The binder covers a helical face of its target, a DUF3958 family protein from Enterococcus. Aromatic and aliphatic side chains run along this face, with charged and polar ones around them.

The target sequence is: MTDTNEKIRSEELKLEHELDQVEDDKKQIAHISKEYEEFFHHTSSLFVGLEEQFSQNDFNWYINDHSEDLRNRKQHIFGDIEEESQQLHKRKLSIEDEQNELFYKKKKLFMNKESEMNGC

The starting design, an 85-residue minibinder, is: MREERAAERVERDFERFLRAVRSFERDGSGSLREVFLYLIEFDRTFLDYLEGGPIRRARRRRRAARRFVLRALALFRSFAREAAR

Backbone model:
């Protein structure tokens, strides 16, 4: 009886800790996403200005080539950020499902204990 | 280990860019074209670092990436202000 309750309490605490970790990771991903958006905004603006300054020669081709690469890498990097966010969401839902299963296990054990006491 | 070598490459390319800027500003001995060539090379190395591993990895990698983004932003803002003059 006591060992079973201690196991359930230990698992509850483990799941709460794991959920806290997921929430912290989600906050970190949001901060990184915002900072990456600012980075790509500022670098894109800089290279637009360079395209104007070097509009007439071989170097303009080099600047344009980098601007295309910057755009493509932005797509890849934000794709990775979105994938990480989706995996954290799935992890949260999985933890919440485990918490619900543990809640009903705890409720079932309590109801069985009440039935044994009344049947006596 | 891979992150540490990638970070070292970013730092080296940035130092190369800064030397070109200082040479152009101080002596007129470098060229503005060369400054921008090294800027492009640094940006490519930095983008390689940002793509170099899944962001879903340990908290340490996400924290390091965040620190590098903030540093790069400050440097690009400073250079953009100078170039606009």
């Amino acid at each position: 009886m006591t060992d079973t309750n201690e196991k359930i309490r230990s698992e509850e605490l483990k799941l709460e800790h794991e959920l806290d970790q997921v929430e912290d990771d989600k906050k970190q991903i949001a901060h990184i996403s915002k900072e990456y958006e600012e980075f790509f905004h500022h670098t894109s603006s800089l290279f637009v200005g360079l395209e104007e300054q070097f509009s007439q020669n071989d170097f303009n081709w080099y600047i344009n080539d980098h601007s295309e690469d910057l755009r493509n890498r932005k797509q890849h990097i934000f794709g990775d950020i979105e994938e990480e966010s989706q995996q954290l969401h799935k992890r949260k839902l999985s933890i919440e499902d485990e918490q619900n299963e543990l809640f009903y296990k705890k409720k079932k054990l309590f109801m069985n204990k009440e039935s044994e006491m009344n049947g006596c | 280990m891979r992150e540490e070598r990638a970070a070292e490459r970013v730092e080296r390319d940035f130092e190369r860019f800064l030397r070109a800027v200082r040479s152009f500003e101080r002596d007129g001995s470098g060229s503005l074209r060369e400054v921008f060539l090294y800027l492009i090379e640094f940006d490519r190395t930095f983008l390689d670092y940002l793509e170099g591993g899944p962001i879903r990895r340990a908290r340490r990698r996400r924290r390091a990436a965040r620190r590098f983004v903030l540093r790069a932003l400050a440097l690009f803002r400073s250079f953009a202000r100078e170039a606009a003059r």

All structures and outcomes here are computed, and none comes from an experiment. Each variant is made from, and compared with, the best design so far, called the template. Replacements are always in the binder, and target residues are labelled as such.

Q: What follows from F36Y, F46I, L50F and R56S together? F36 lies against target L50, F54 and F59, F46 against target F39, L50 against target Y36 and I77, and R56 against target E84.

A: Predicted binding is greatly reduced. No reliable pose emerges, so there are no new contacts to read. Three hydrophobic contact positions change at once, which may spoil the fit, but no single replacement can be blamed.

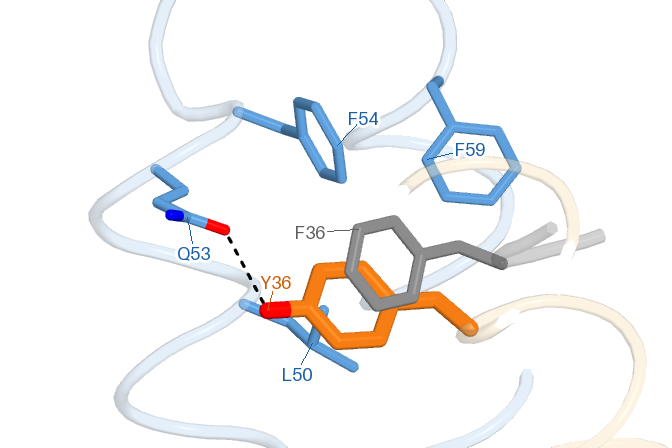
F36Y beside target L50, Q53, F54 and F59, with the old side chain gray, the new one orange and the target's residues blue. Throughout, dashed lines are the polar contacts of just the one model drawn; the text counts only contacts that most of the models share.

Q: What about A65L and A80I, at two third-helix alanines with no steady hold on the target?

A: Predicted binding is essentially unchanged, and the template stays. I80 reaches target L50, while L65 finds no partner. Elsewhere, binder L32 leaves target F54, so gains and losses may cancel.

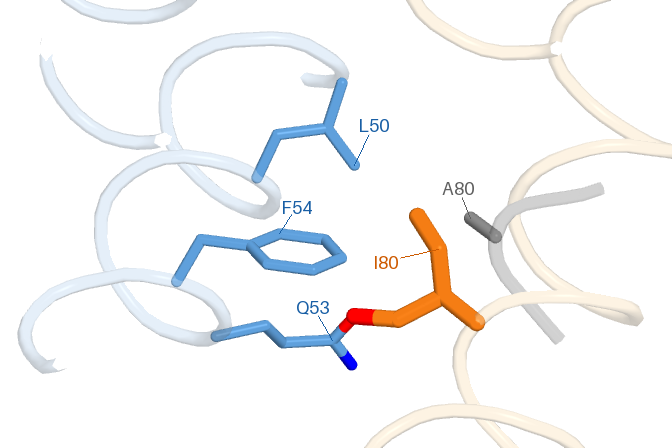
A80I near target L50, Q53 and F54, with the old binder laid onto the new pose.

Q: In the second helix, R33 rests on target F59, and L50 on target Y36 and I77. What do R33P and L50I do?

A: The modelled interface improves, and this variant becomes the template. P33 touches target F54 as well as F59, while I50 keeps leucine's partners. Proline is often tolerated near the start of a helix, and its nonpolar ring plausibly suits these phenylalanines, though either replacement could be responsible.

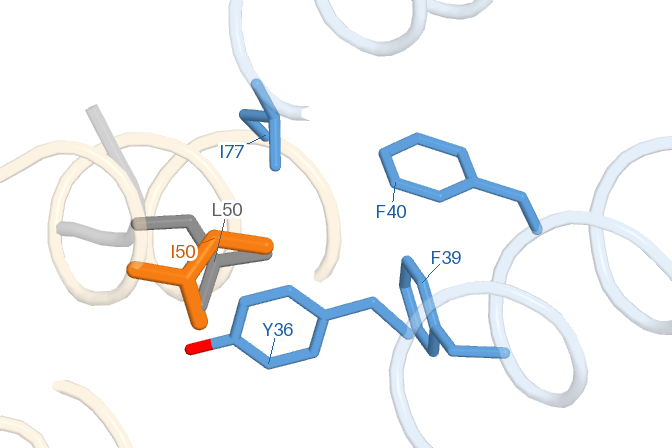
L50I among target Y36, F39, F40 and I77.

Q: Binder F46 and V69 both contact target F39. How does F46W with V69A fare?

A: It is expected to be a weaker binder and is set aside. Its pose is too uncertain to give contacts. Enlarging one neighbor of target F39 while shrinking another may upset the packing there.

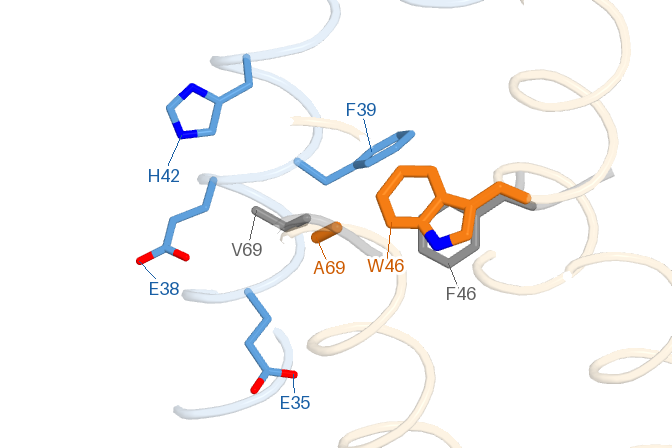
V69A and F46W near target E35, E38, F39 and H42, with the variant laid onto the earlier design's pose.

Q: D43 hydrogen-bonds to target H66. R56, in a loop, forms salt bridges with target D25 and E84 and touches target L88. What happens with D43L and R56L?

A: The pair is predicted to stabilize the complex and is carried forward. L43 settles against target F39, T43 and F47. L56 meets target I29, E84 and L88, and gains a backbone hydrogen bond to that glutamate. Burying nonpolar surface probably outweighs the lost polar bonds, especially since aspartate is costly to shield from water.

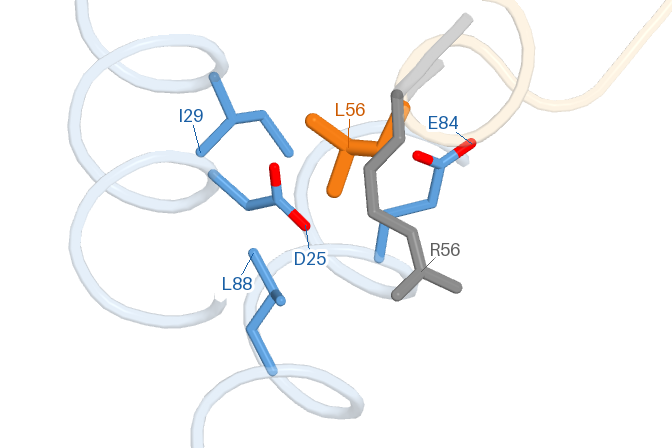
R56L beside target D25, I29, E84 and L88.

Q: What is the effect of P33Y and L43T, where P33 touches target F54 and F59, and L43 touches target F39, T43 and F47?

A: The modelled interface deteriorates, so the template is retained. Y33 keeps proline's partners. T43 of the binder gives up leucine's packing and hydrogen-bonds to target H66, as the original aspartate did. This suggests that nonpolar contact is worth more here than that bond, although P33Y may contribute.

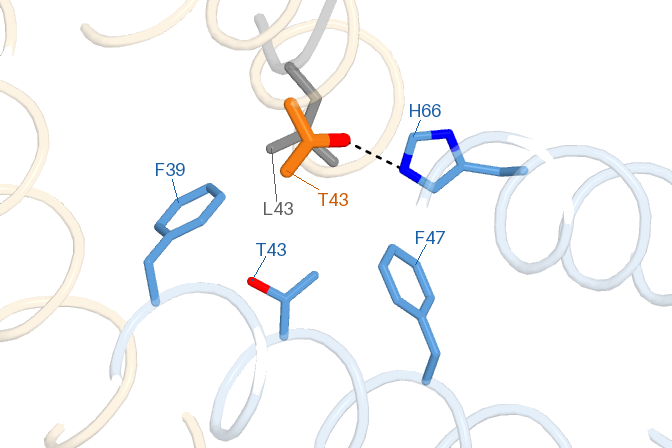
L43T with target F39, T43, F47 and H66.

Q: F46 and A72 each sit against target F39. What comes of F46Y with A72F?

A: This is expected to be a much weaker binder, and it is dropped. Y46 stays on target F39 and F72 reaches target T43, but binder L43 loses that threonine and binder I50 loses target I77. The large ring at 72 may crowd the interface, or the added hydroxyl may be poorly accommodated.

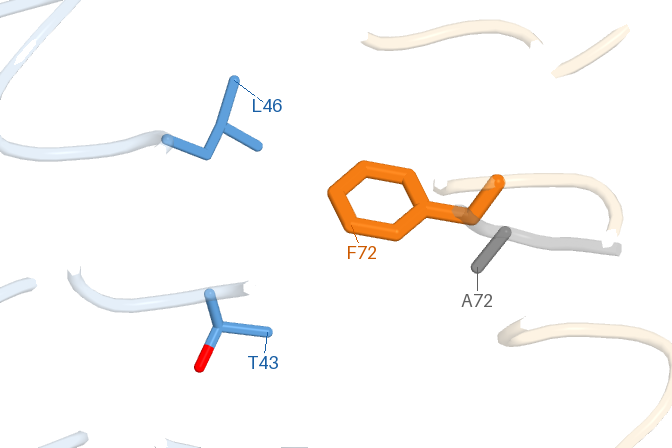
A72F near target T43 and L46, with the old binder laid onto the new pose.

Q: What does F76Y do alone, given that F76 lies against target F39 and T43?

A: It is predicted to destabilize the complex severely and is not kept. Y76 contacts target L46 instead, while binder F36 loses target F47 and F59. The only chemical difference is a hydroxyl, which probably fits badly in these largely nonpolar surroundings and disturbs the packing nearby.

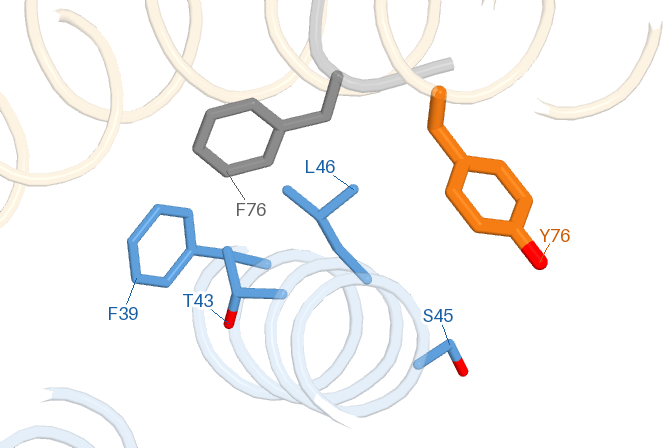
F76Y among target F39, T43, S45 and L46.

Q: F46 contacts target F39, and I50 contacts target Y36 and I77. How do F46M and I50T compare?

A: Predicted binding stays about level, and the template stands. The pose shifts, M46 has no steady partner, and T50 hydrogen-bonds to target Y36 while losing target I77. New contacts, including a salt bridge from binder R44 to target D69, may compensate. A ring at 46 is apparently not essential.

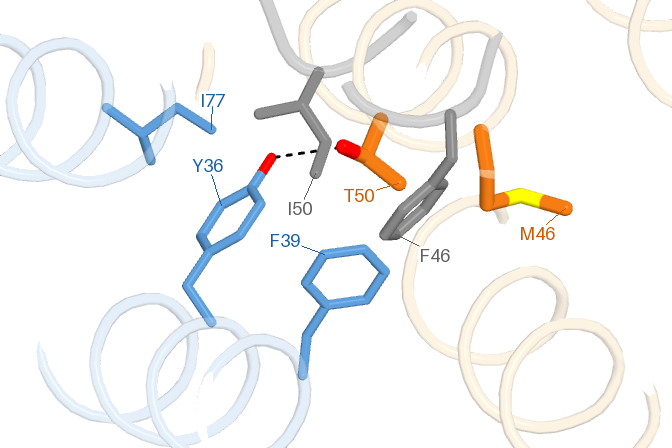
I50T and F46M beside target Y36, F39 and I77.

Q: A65 only grazes target Y36, and F79 rests on target L46. What happens with A65W and F79W?

A: Predicted binding is reduced, and neither is adopted. W65 reaches target E35 and F39, but W79 has no steady contact, and binder V69 loses target E35 and Y36. The bulky indoles may displace more useful packing than they add.

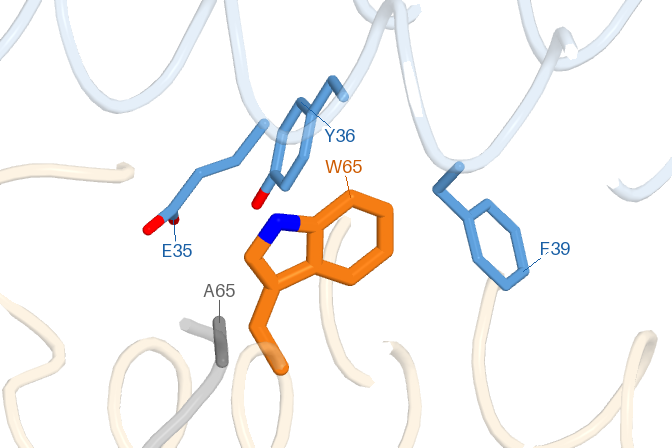
A65W with target E35, Y36 and F39.

Q: What about L37Q and R66W? L37 touches target Y62, and R66 forms a salt bridge with target E35.

A: The modelled interface is about as good as before, so the template remains. Q37 loses steady contact, while W66 trades the salt bridge for packing against target E35 and F39. The added aromatic contact may offset those losses.

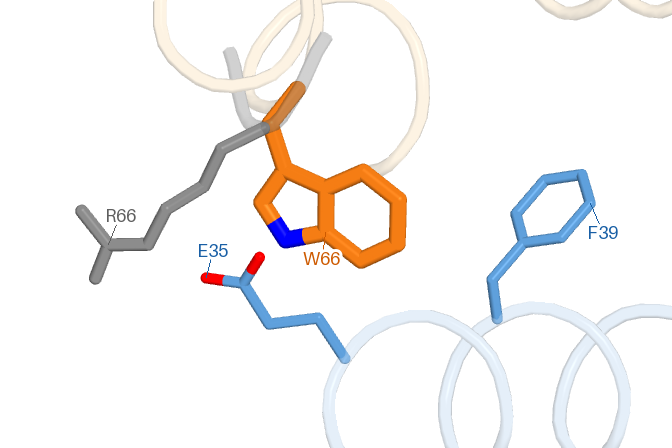
R66W near target E35 and F39, with the old binder laid onto the new pose.

Q: With L37 on target Y62 and the loop's P54 just brushing target E84, what do L37M and P54Y change?

A: Predicted binding hardly moves, and neither is carried forward. M37 keeps target Y62, as a similarly nonpolar side chain might, and Y54 finds no lasting partner.

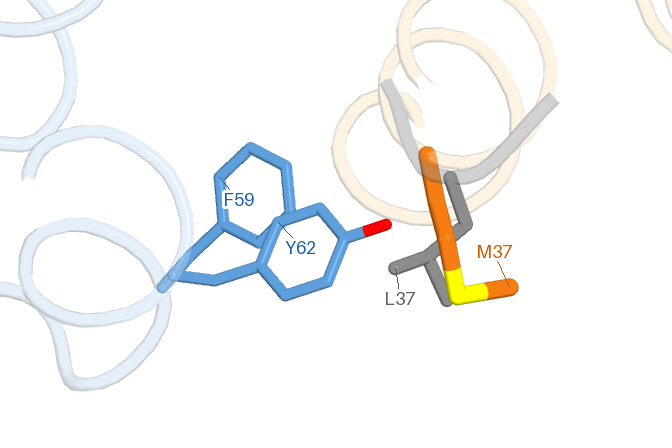
L37M beside target F59 and Y62.

Q: What results from G30V, L32F, L37R and I50L? G30 has no steady target contact, L32 touches target F54, L37 touches target Y62, and I50 touches target Y36 and I77.

A: The variant is expected to be a stronger binder and becomes the template. The pose shifts, and F32 spans target F54 and F59. V30 stays free of the target, R37 only skims target Y62, and the restored L50 keeps the same partners. Binder I55 gains target I29 and D80. Wider aromatic packing and a better-seated loop are plausible causes, but the four replacements cannot be separated.

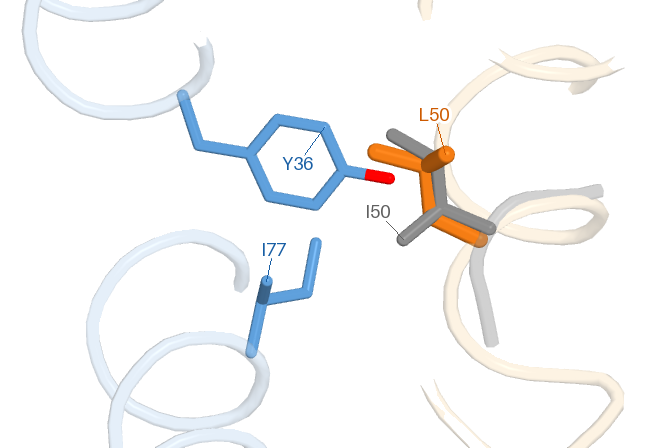
I50L with target Y36 and I77.

Q: R62 makes only glancing contact with target Y36. What does R62K do?

A: Predicted binding is improved, and K62 joins the template. Lysine keeps the positive charge and is just as loosely associated with target Y36. Binder L73 gains target L46, but the contacts offer no clear explanation.

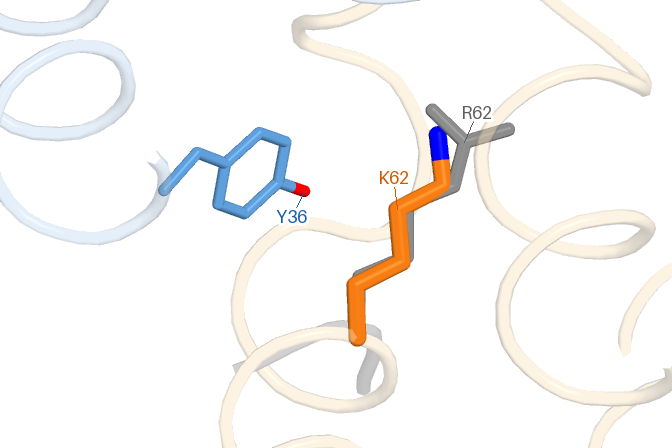
R62K beside target Y36.

Q: R2, in the first helix, has no steady target contact, while V69 lies on target F39. How do R2L and V69T fare?

A: They are predicted to destabilize the complex and are discarded. L2 makes no steady contact either. T69 touches target F39 and H42, and binder I55 loses target I29. Threonine has valine's shape but swaps a methyl for a hydroxyl, which may suit the phenylalanine less well. An indirect effect of R2L is also possible.

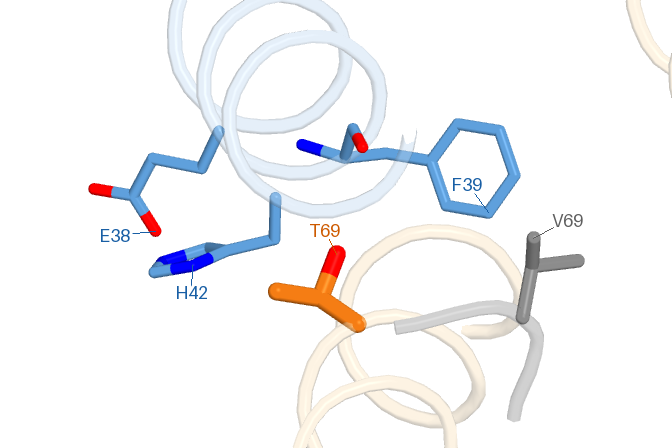
V69T near target E38, F39 and H42, with the old binder laid onto the new pose.

Q: What about A58G, at a loop position with no steady target partner?

A: Predicted binding is effectively unchanged, and A58 stays. G58 likewise makes no steady contact. Binder R44 exchanges a close approach to the like-charged target R73 for bonds with target H66 and D69, without evident benefit.

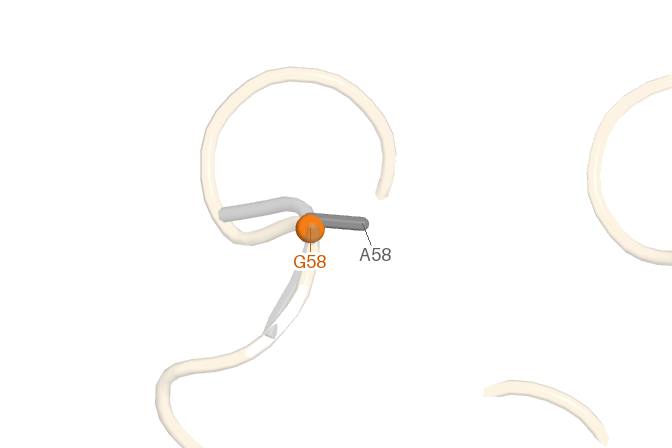
A58G, with no target residue close enough to be drawn.

Q: What happens when V69T is paired with A83L? V69 contacts target F39, and A83 has no steady partner.

A: The modelled interface deteriorates sharply, and the template is kept. T69 remains on target F39, while L83 touches target L50 and makes a backbone hydrogen bond to target Q53. However, binder I55 loses target I29, and binder R59 loses target Q28. Both V69T variants fall behind, which casts suspicion on the threonine, though it is never tried alone.

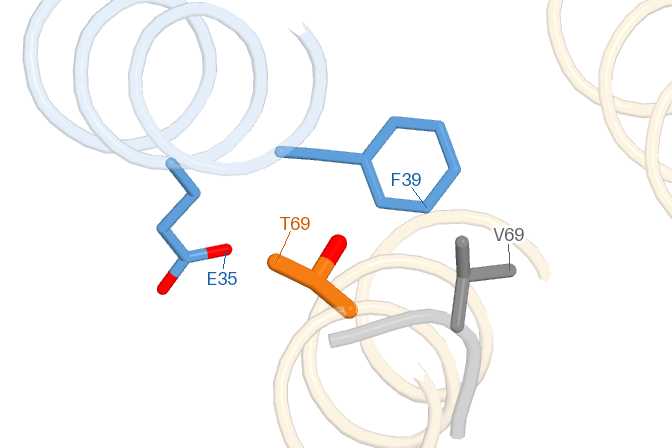
V69T near target E35 and F39, with the old binder laid onto the new pose.

The best design overall is the R62K variant, which also carries G30V, L32F, R33P, L37R, D43L and R56L. It has a confidently modelled interface and is expected to be a much stronger binder than the starting design.

Its sequence is: MREERAAERVERDFERFLRAVRSFERDGSVSFPEVFRYLIEFLRTFLDYLEGGPILRARRRKRAARRFVLRALALFRSFAREAAR

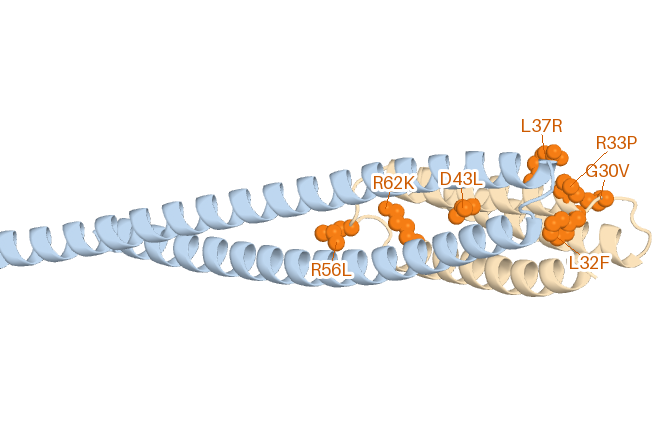
The whole final complex, with the target pale blue, the binder pale orange and the side chains that differ from the start as orange spheres.

Q: What does this target want from a binder?

A: The predictions favor a long nonpolar contact surface. At one end, binder F32, P33 and F36 gather around target F59, with F32 also reaching target F54. In the middle, binder I40 covers target F47, binder L43, F46 and V69 surround target F39, and binder F76 rests on target L46 and L50. At the other end, aliphatic residues at binder positions 50, 55 and 56 cover target Y36, I77, I81 and I29, while the loop backbone bonds to target E84. Charged side chains serve at the margins, where binder D48 and E51 pair with target R73, and binder R63 with target E35. Lysine is favored over arginine at binder position 62, and position 37 tolerates varied chemistry.

The clearest thing to avoid is tyrosine at binder position 76. With less certainty, because the replacements come in combinations, the predictions also disfavor polar side chains at 43 and 69 and larger aromatics at 46, 72 and 79.